Q: The target is a Clostridium protein listed as "No significant y", or possibly one domain of it.

Target: MEDKQLKINRDNMELSYQIEKLKSKLNLSADIAKAIDEELLKLNLHENENLDDIAEKIMTVRDGLRDLADFMRENK

Starting binder: QSALVVKTLKEALRDLKLNREIFREVAKQPGFVEKMKKKREEVEAELKKAEEEGASKREIRRLKRRVRFLSYGSPAEFERKFKEFIEEVERRL

Folding the sequences together gives this model.
């Protein structure tokens, strides 16, 4: 009984650590993506439809990853 | 200029490739599929509200793409689609 409870506690601590590590990496990536978004807004991407489409797709995936990271932070 | 935009997009792509590794850890979490579905429903509500409020065409397009991204049904399908996405972008850049 005591060994089983200790294993459960250790597993919970390890999971929490991995979640916080993941959140930190995603927050850093989101900061970089925000800086990229700001730079792209200064540029006239509408004149190059191919680059505009690529930029929108990259931002879409980044937003999806941020959505999942936010959800992980809100749920235990 | 176009060269600066391409450089910036390549940096963003490199960042997303790093996030692929992070995403693999997220996909291992219990209830990943359910969490994706719940988040998709939240973004769908944001999209509907944005359409009702007359948001810009660019914002509407981005929200629609977010819904599509969150619509993959399994971690394996998501990983395959992510790989295909990266390969497509690299080819076009």
């Amino acid at each position: 009984m005591e060994d089983k409870q200790l294993k459960i506690n250790r597993d919970n601590m390890e999971l929490s650590y991995q979640i916080e590590k993941l959140k930190s990496k995603l927050n850093l990536s989101a900061d970089i993506a925000k800086a990229i978004d700001e730079e792209l807004l200064k540029l006239n991407l509408h004149e190059n439809e191919n680059l505009d489409d690529i930029a929108e797709k990259i931002m879409t995936v980044r937003d999806g990853l941020r959505d999942l990271a936010d959800f992980m932070r809100e749920n235990k | 200029q176009s060269a600066l935009v391409v450089k910036t997009l390549k940096e963003a792509l490199r960042d997303l490739k790093l996030n692929r590794e992070i995403f693999r850890e997220v996909a291992k979490q219990p209830g990943f599929v359910e969490k994706m579905k719940k988040k998709r429903e939240e973004v769908e509500a944001e999209l509907k509200k944005a359409e009702e409020e007359g948001a810009s065409k660019r914002e509407i397009r981005r929200l629609k793409r977010r819904v599509r991204f969150l619509s993959y049904g399994s971690p394996a399908e998501f990983e395959r689609k992510f790989k295909e996405f990266i390969e497509e972008v690299e080819r076009r850049l």

A: All structures and outcomes here come from prediction, not from measurement.

Q: The first candidate is E11->L + K39->R + F85->V, in a binder with no reliable pose yet. It binds about as well as the start: true or false?

A: False; it is predicted to bind better and becomes the incumbent. L11 in helix 1 meets target I36, R39 in helix 2 pairs with target D67 and touches F71, and V85 in helix 4 rests against target K57. Leucine plausibly suits its nonpolar neighbour better than glutamate, but no substitution earns separate credit.

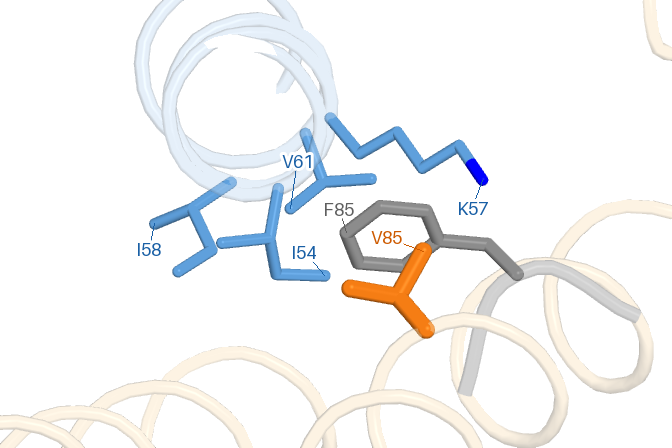
F85->V near target I54, K57, I58 and V61, with the old side chain gray, the new orange and target residues blue. The close-ups each come from a single predicted structure, whose polar contacts are dashed; the text goes by what most predictions agree on, which may be fewer bonds.

Q: Would T8->I + Q29->M + R61->S be worth keeping? Binder T8 touches target L40, loop residue Q29 touches target M72, and R61 grazes target E56.

A: Yes, predicted binding improves greatly, and all three carry forward. I8 lies against target E39, L40 and L43, M29 reaches target L15, Q18, I19 and M72, and S61 makes no lasting contact. Broader hydrophobic packing probably helps.

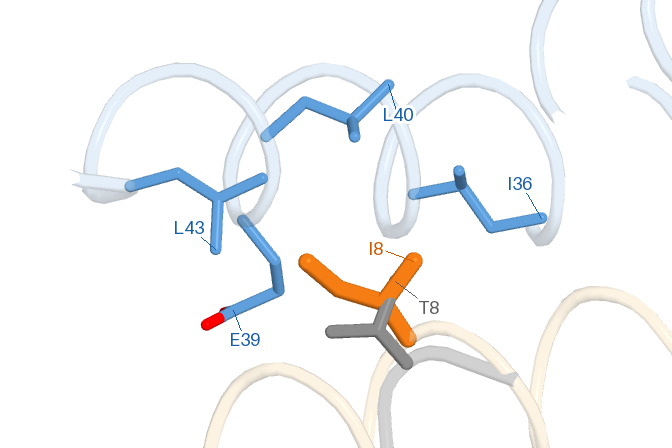
T8->I with target I36, E39, L40 and L43.

Q: Rate K7->R + F69->I + E88->K. Binder K7 pairs with target E39, F69 in helix 3 covers target T60, V61, G64, L65 and L68, and E88 pairs with target K57.

A: Most likely very harmful. R7 keeps its salt bridge, but I69 reaches only target T60 and V61, and K88 disengages. Either loss could matter.

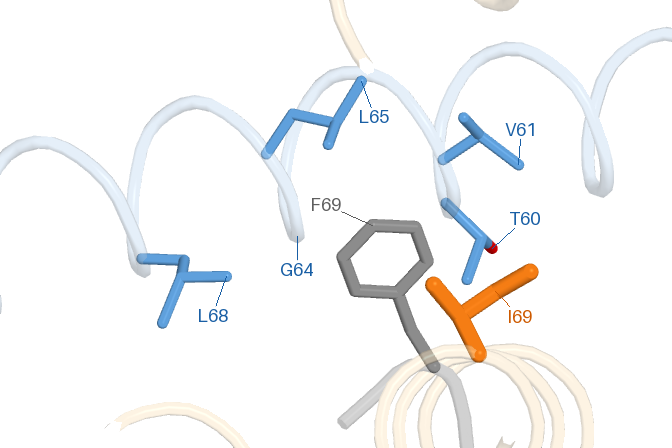
F69->I with target T60, V61, G64, L65 and L68.

Q: Does K7->Y + L11->Q + E42->F hold on as well as the incumbent? Besides K7's salt bridge, this involves L11's contact with target I32, A35 and I36, and E42's with target F71.

A: No, it is expected to hold far less well. No reliable pose emerges, though polar glutamine seems a poor match for that hydrophobic patch.

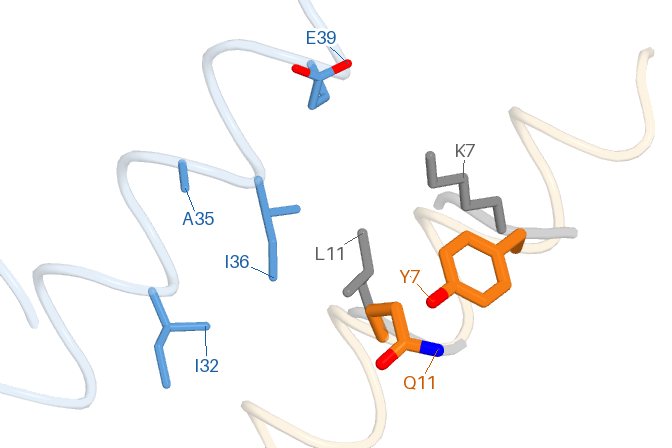
L11->Q + K7->Y with target I32, A35, I36 and E39.

Q: Binder V89, in helix 4, touches target I54. Is binding better with V89->F?

A: No, it is predicted to be worse. F89 reaches target I58 too, but binder E88 loses its contact with target I54. The bulky ring may disturb neighbouring packing.

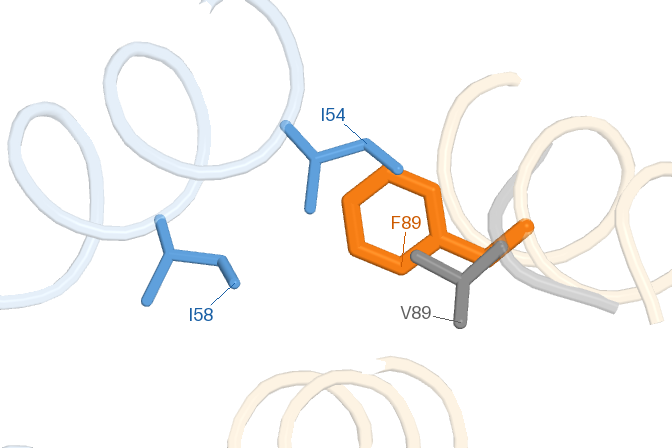
V89->F with target I54 and I58.

Q: E25->L + F69->E + L70->F leaves binding about equal: true or false? Binder E25 pairs with target K25, while F69 and L70 share target L68.

A: False; modelled binding is far worse. L25 still touches target K25 but cannot form the salt bridge, and F70 meets target D67 and L68. E69 gives up the ring's hydrophobic contacts and sits near target D63, where repulsion probably adds to the cost.

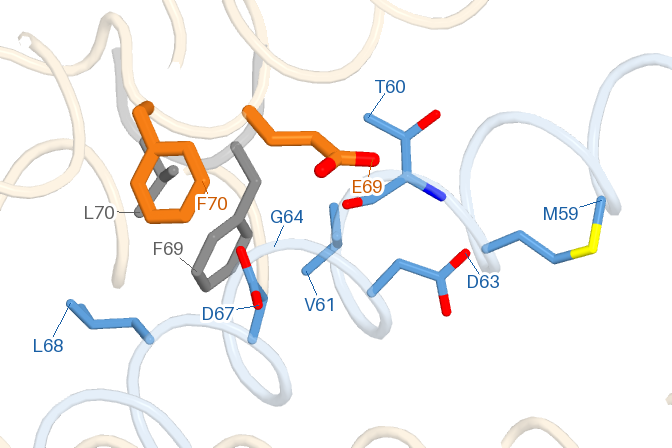
F69->E + L70->F with target M59, T60, V61, D63, G64, D67 and L68.

Q: Would L18->F + V26->I + E42->P be worth adopting? Binder L18 lies against target K25, L28 and S29, V26 against target M72, and E42 against target F71.

A: No, predicted binding falls sharply, leaving no dependable pose. Proline may disrupt helix 2, although this candidate cannot separate that from the other substitutions.

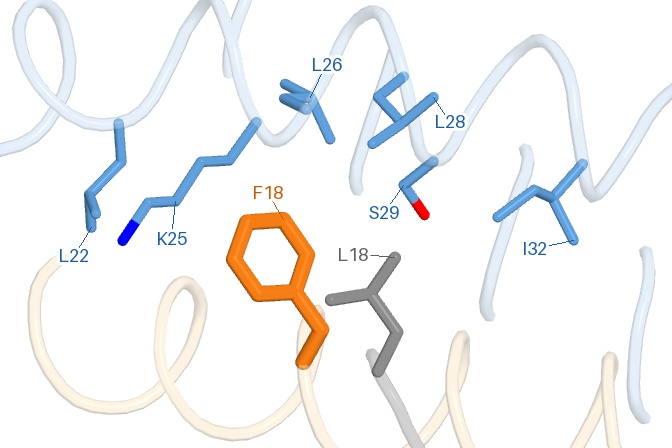
L18->F with target L22, K25, L26, L28, S29 and I32.

Q: How would you rate L11->E + L18->I + M29->Q? These binder residues cover the target around I36, L28 and I19, respectively.

A: Very harmful, by prediction, and the binder's placement becomes uncertain. Restoring the original polar residues at 11 and 29 presumably weakens hydrophobic packing, though I18 may contribute.

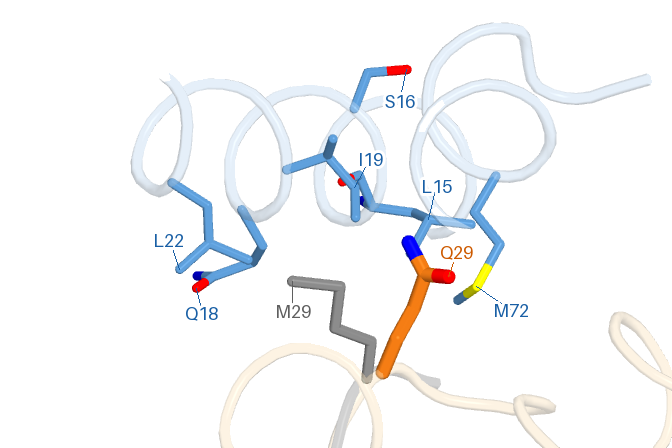
M29->Q, with the variant laid onto the earlier design's pose, near target L15, S16, Q18, I19, L22 and M72.

Q: Does E21->M + F69->L + V85->K hold on as well? Binder E21 pairs with target K25, F69 covers the patch around target G64, and V85 touches target K57.

A: No, its computed hold is far weaker, with no trustworthy pose. Possible causes include a lost salt bridge, a missing ring, and lysine facing the target's positive K57.

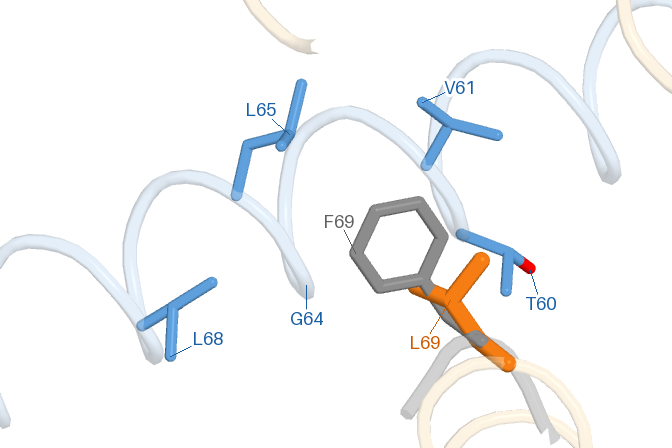
F69->L with target T60, V61, G64, L65 and L68.

Q: Is binding better with K7->Y alone, replacing the helix 1 lysine paired with target E39?

A: No, it is predicted to be far worse. Tyrosine only brushes target E39, and binder S2 and V5 lose target E47. The charge pair appears to secure this end of the helix.

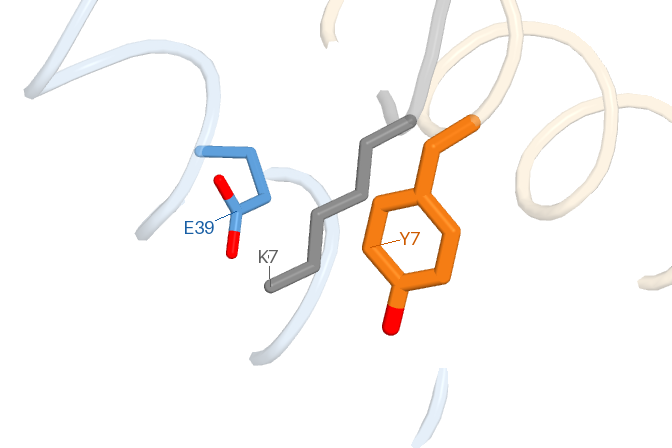
K7->Y with target E39.

Q: L4->Q + R65->H + R92->L roughly matches the incumbent: true or false? Binder L4 touches target E39, K42 and L43, while R65 and R92 form salt bridges with target E56 and D53, respectively.

A: False; expected binding is much weaker. Q4 keeps only target L43, H65 skims target E56 and T60, and L92 keeps only target I54. Losing those salt bridges probably compounds the thinner packing.

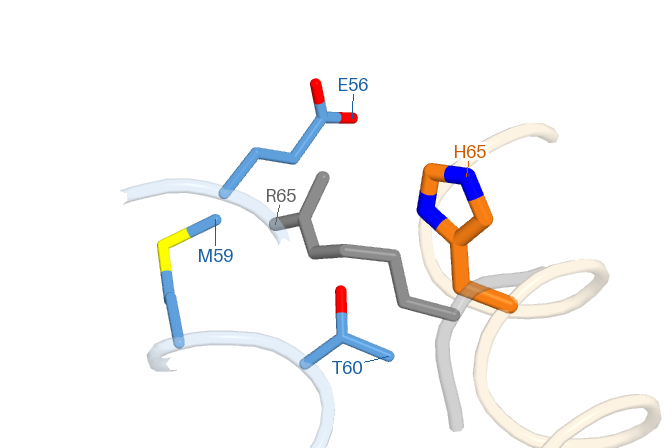
R65->H with target E56, M59 and T60.

Q: Binder V5, early in helix 1, rests against target E47 and L51. Would V5->D be worth keeping?

A: No, predicted binding drops steeply. D5 merely grazes target L43, and binder S2 loses its hydrogen bond to target E47. Aspartate is probably repelled by that glutamate and ill suited to the leucine beside it.

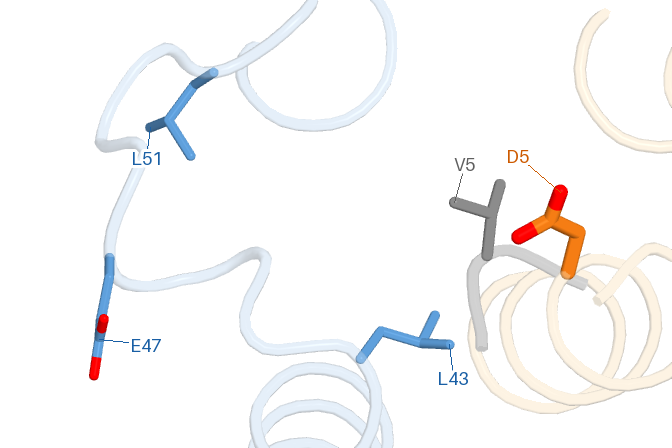
V5->D with target L43, E47 and L51.

Q: Rate K38->I. This helix 2 lysine touches target F71 and hydrogen-bonds to the backbone of target K76.

A: Neutral, most likely, so the incumbent stays. I38 retains the contact with target F71, suggesting that the hydrogen bond is dispensable.

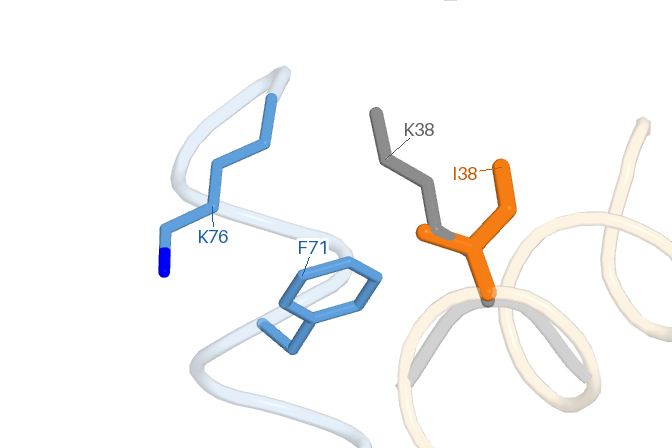
K38->I with target F71 and K76.

Q: Binder D15, in helix 1, hydrogen-bonds to target S29 and touches I32. Does the D15->E candidate hold on as well?

A: Yes, and even better in the prediction, making it the incumbent. E15 gives up target S29 but touches I32, A33 and I36 and forms a salt bridge with target R62. Its extra methylene probably supplies the reach. Binder R66 also gains a salt bridge with target D63.

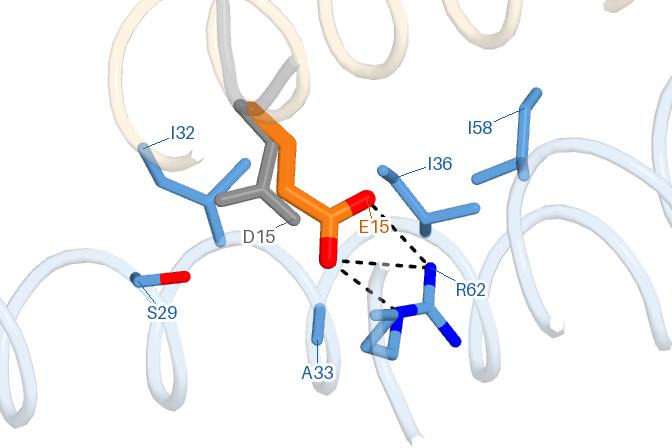
D15->E with target S29, I32, A33, I36, I58 and R62.

Q: Is binding better with L16->K + F23->Y + R39->P? Binder L16 touches target I58, F23 touches target L65, and R39 engages target D67 and F71.

A: No, it is modelled as far worse, without a reliable pose. Proline cannot keep the salt bridge and may distort helix 2, while the other substitutions bring polar groups to hydrophobic contacts.

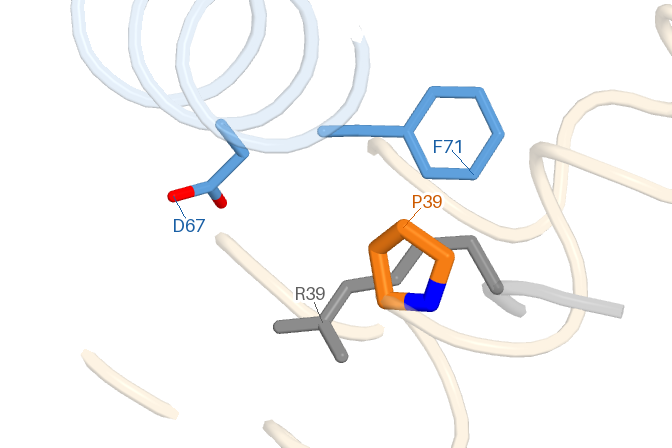
R39->P with target D67 and F71.

Q: V26->F + F69->V + Y72->L binds about like the incumbent: true or false? Binder V26 touches target M72, F69 covers target V61, G64, L65 and L68, and Y72 brushes target T60.

A: False; predicted binding is worse. F26 spreads across target L22, L65, A69 and M72, but V69 meets only target T60 and G64, and L72 has no stable partner. The loss at 69 may outweigh the added packing.

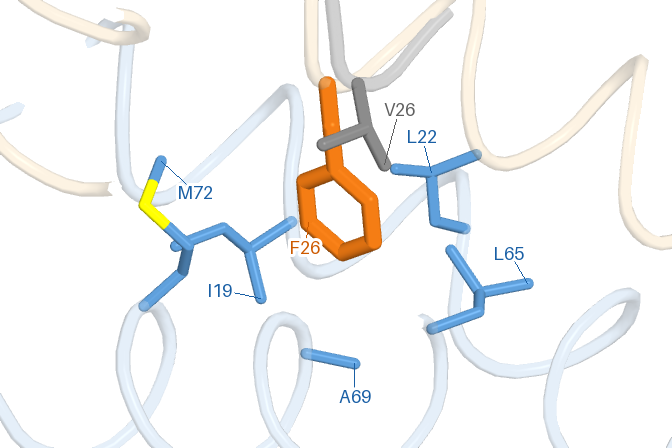
V26->F with target I19, L22, L65, A69 and M72.

Q: Would K38->Y be worth adopting, in place of the lysine that contacts target F71 and K76?

A: Not especially; computed binding barely changes, and the incumbent stays. Tyrosine, like isoleucine, still touches target F71, which may be all this position needs.

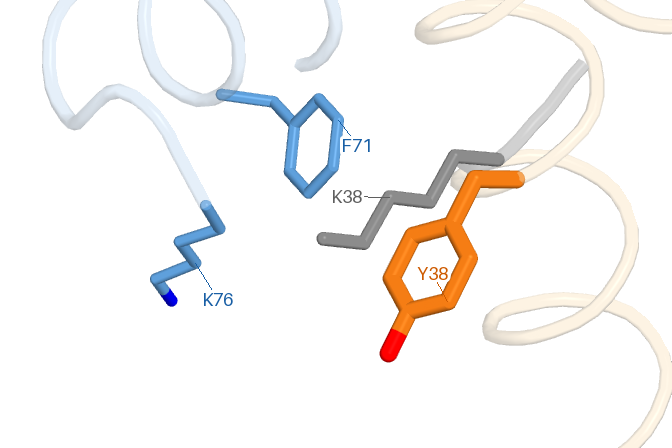
K38->Y with target F71 and K76.

Q: Rate M29->E + K35->S + M36->V. Binder M29 sits among target L15, Q18, I19, L22 and M72, K35 touches target L15, F71 and M72, and M36 grazes target L68.

A: Most likely very harmful. E29 trades that patch for a salt bridge with target K76, S35 hardly reaches target F71 and M72, and V36 meets target L68. The new contacts apparently cannot replace the lost packing.

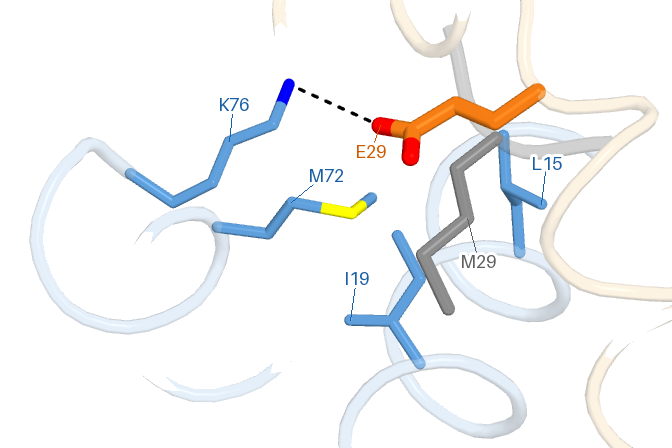
M29->E, with the old binder laid onto the new pose, near target L15, I19, M72 and K76.

Q: Which design comes out best overall?

A: The one carrying T8->I + E11->L + D15->E + Q29->M + K39->R + R61->S + F85->V. It has a confidently modelled interface and is predicted to bind far better than the start.

Final binder: QSALVVKILKLALRELKLNREIFREVAKMPGFVEKMKKRREEVEAELKKAEEEGASKREISRLKRRVRFLSYGSPAEFERKFKEVIEEVERRL

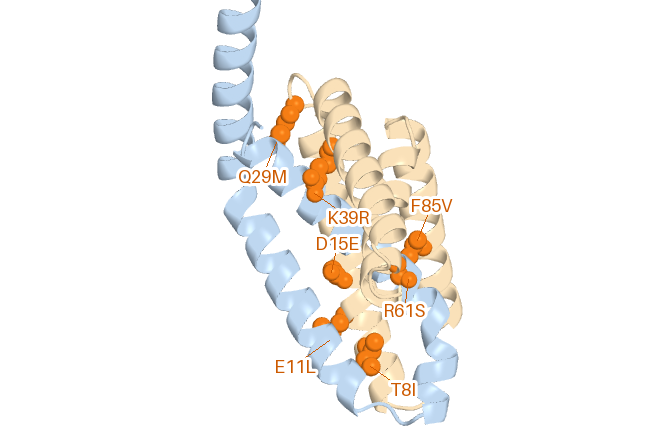
The final complex, with the target pale blue, the binder pale orange and side chains that differ from the start as orange spheres.

Q: What does this target want from a binder?

A: The predictions favor hydrophobic packing along the target's helices: binder V5, I8 and L11 against target L51, L40 and I36, M29 against target L15, I19 and M72, and an aromatic F69 over target V61, G64, L65 and L68. They also favor complementary charges, most clearly binder K7 with target E39 and E15 with target R62. Binder R39, R65 and R92 pair with target D67, E56 and D53, though their evidence, like that for positions 8, 11, 29 and 69, comes from combined substitutions.

Binder position 38 tolerates isoleucine or tyrosine. The predictions argue against aspartate at 5, tyrosine at 7 and phenylalanine at 89 and, less directly, against polar residues at 11 or 29, smaller side chains at 69 and proline in helix 2.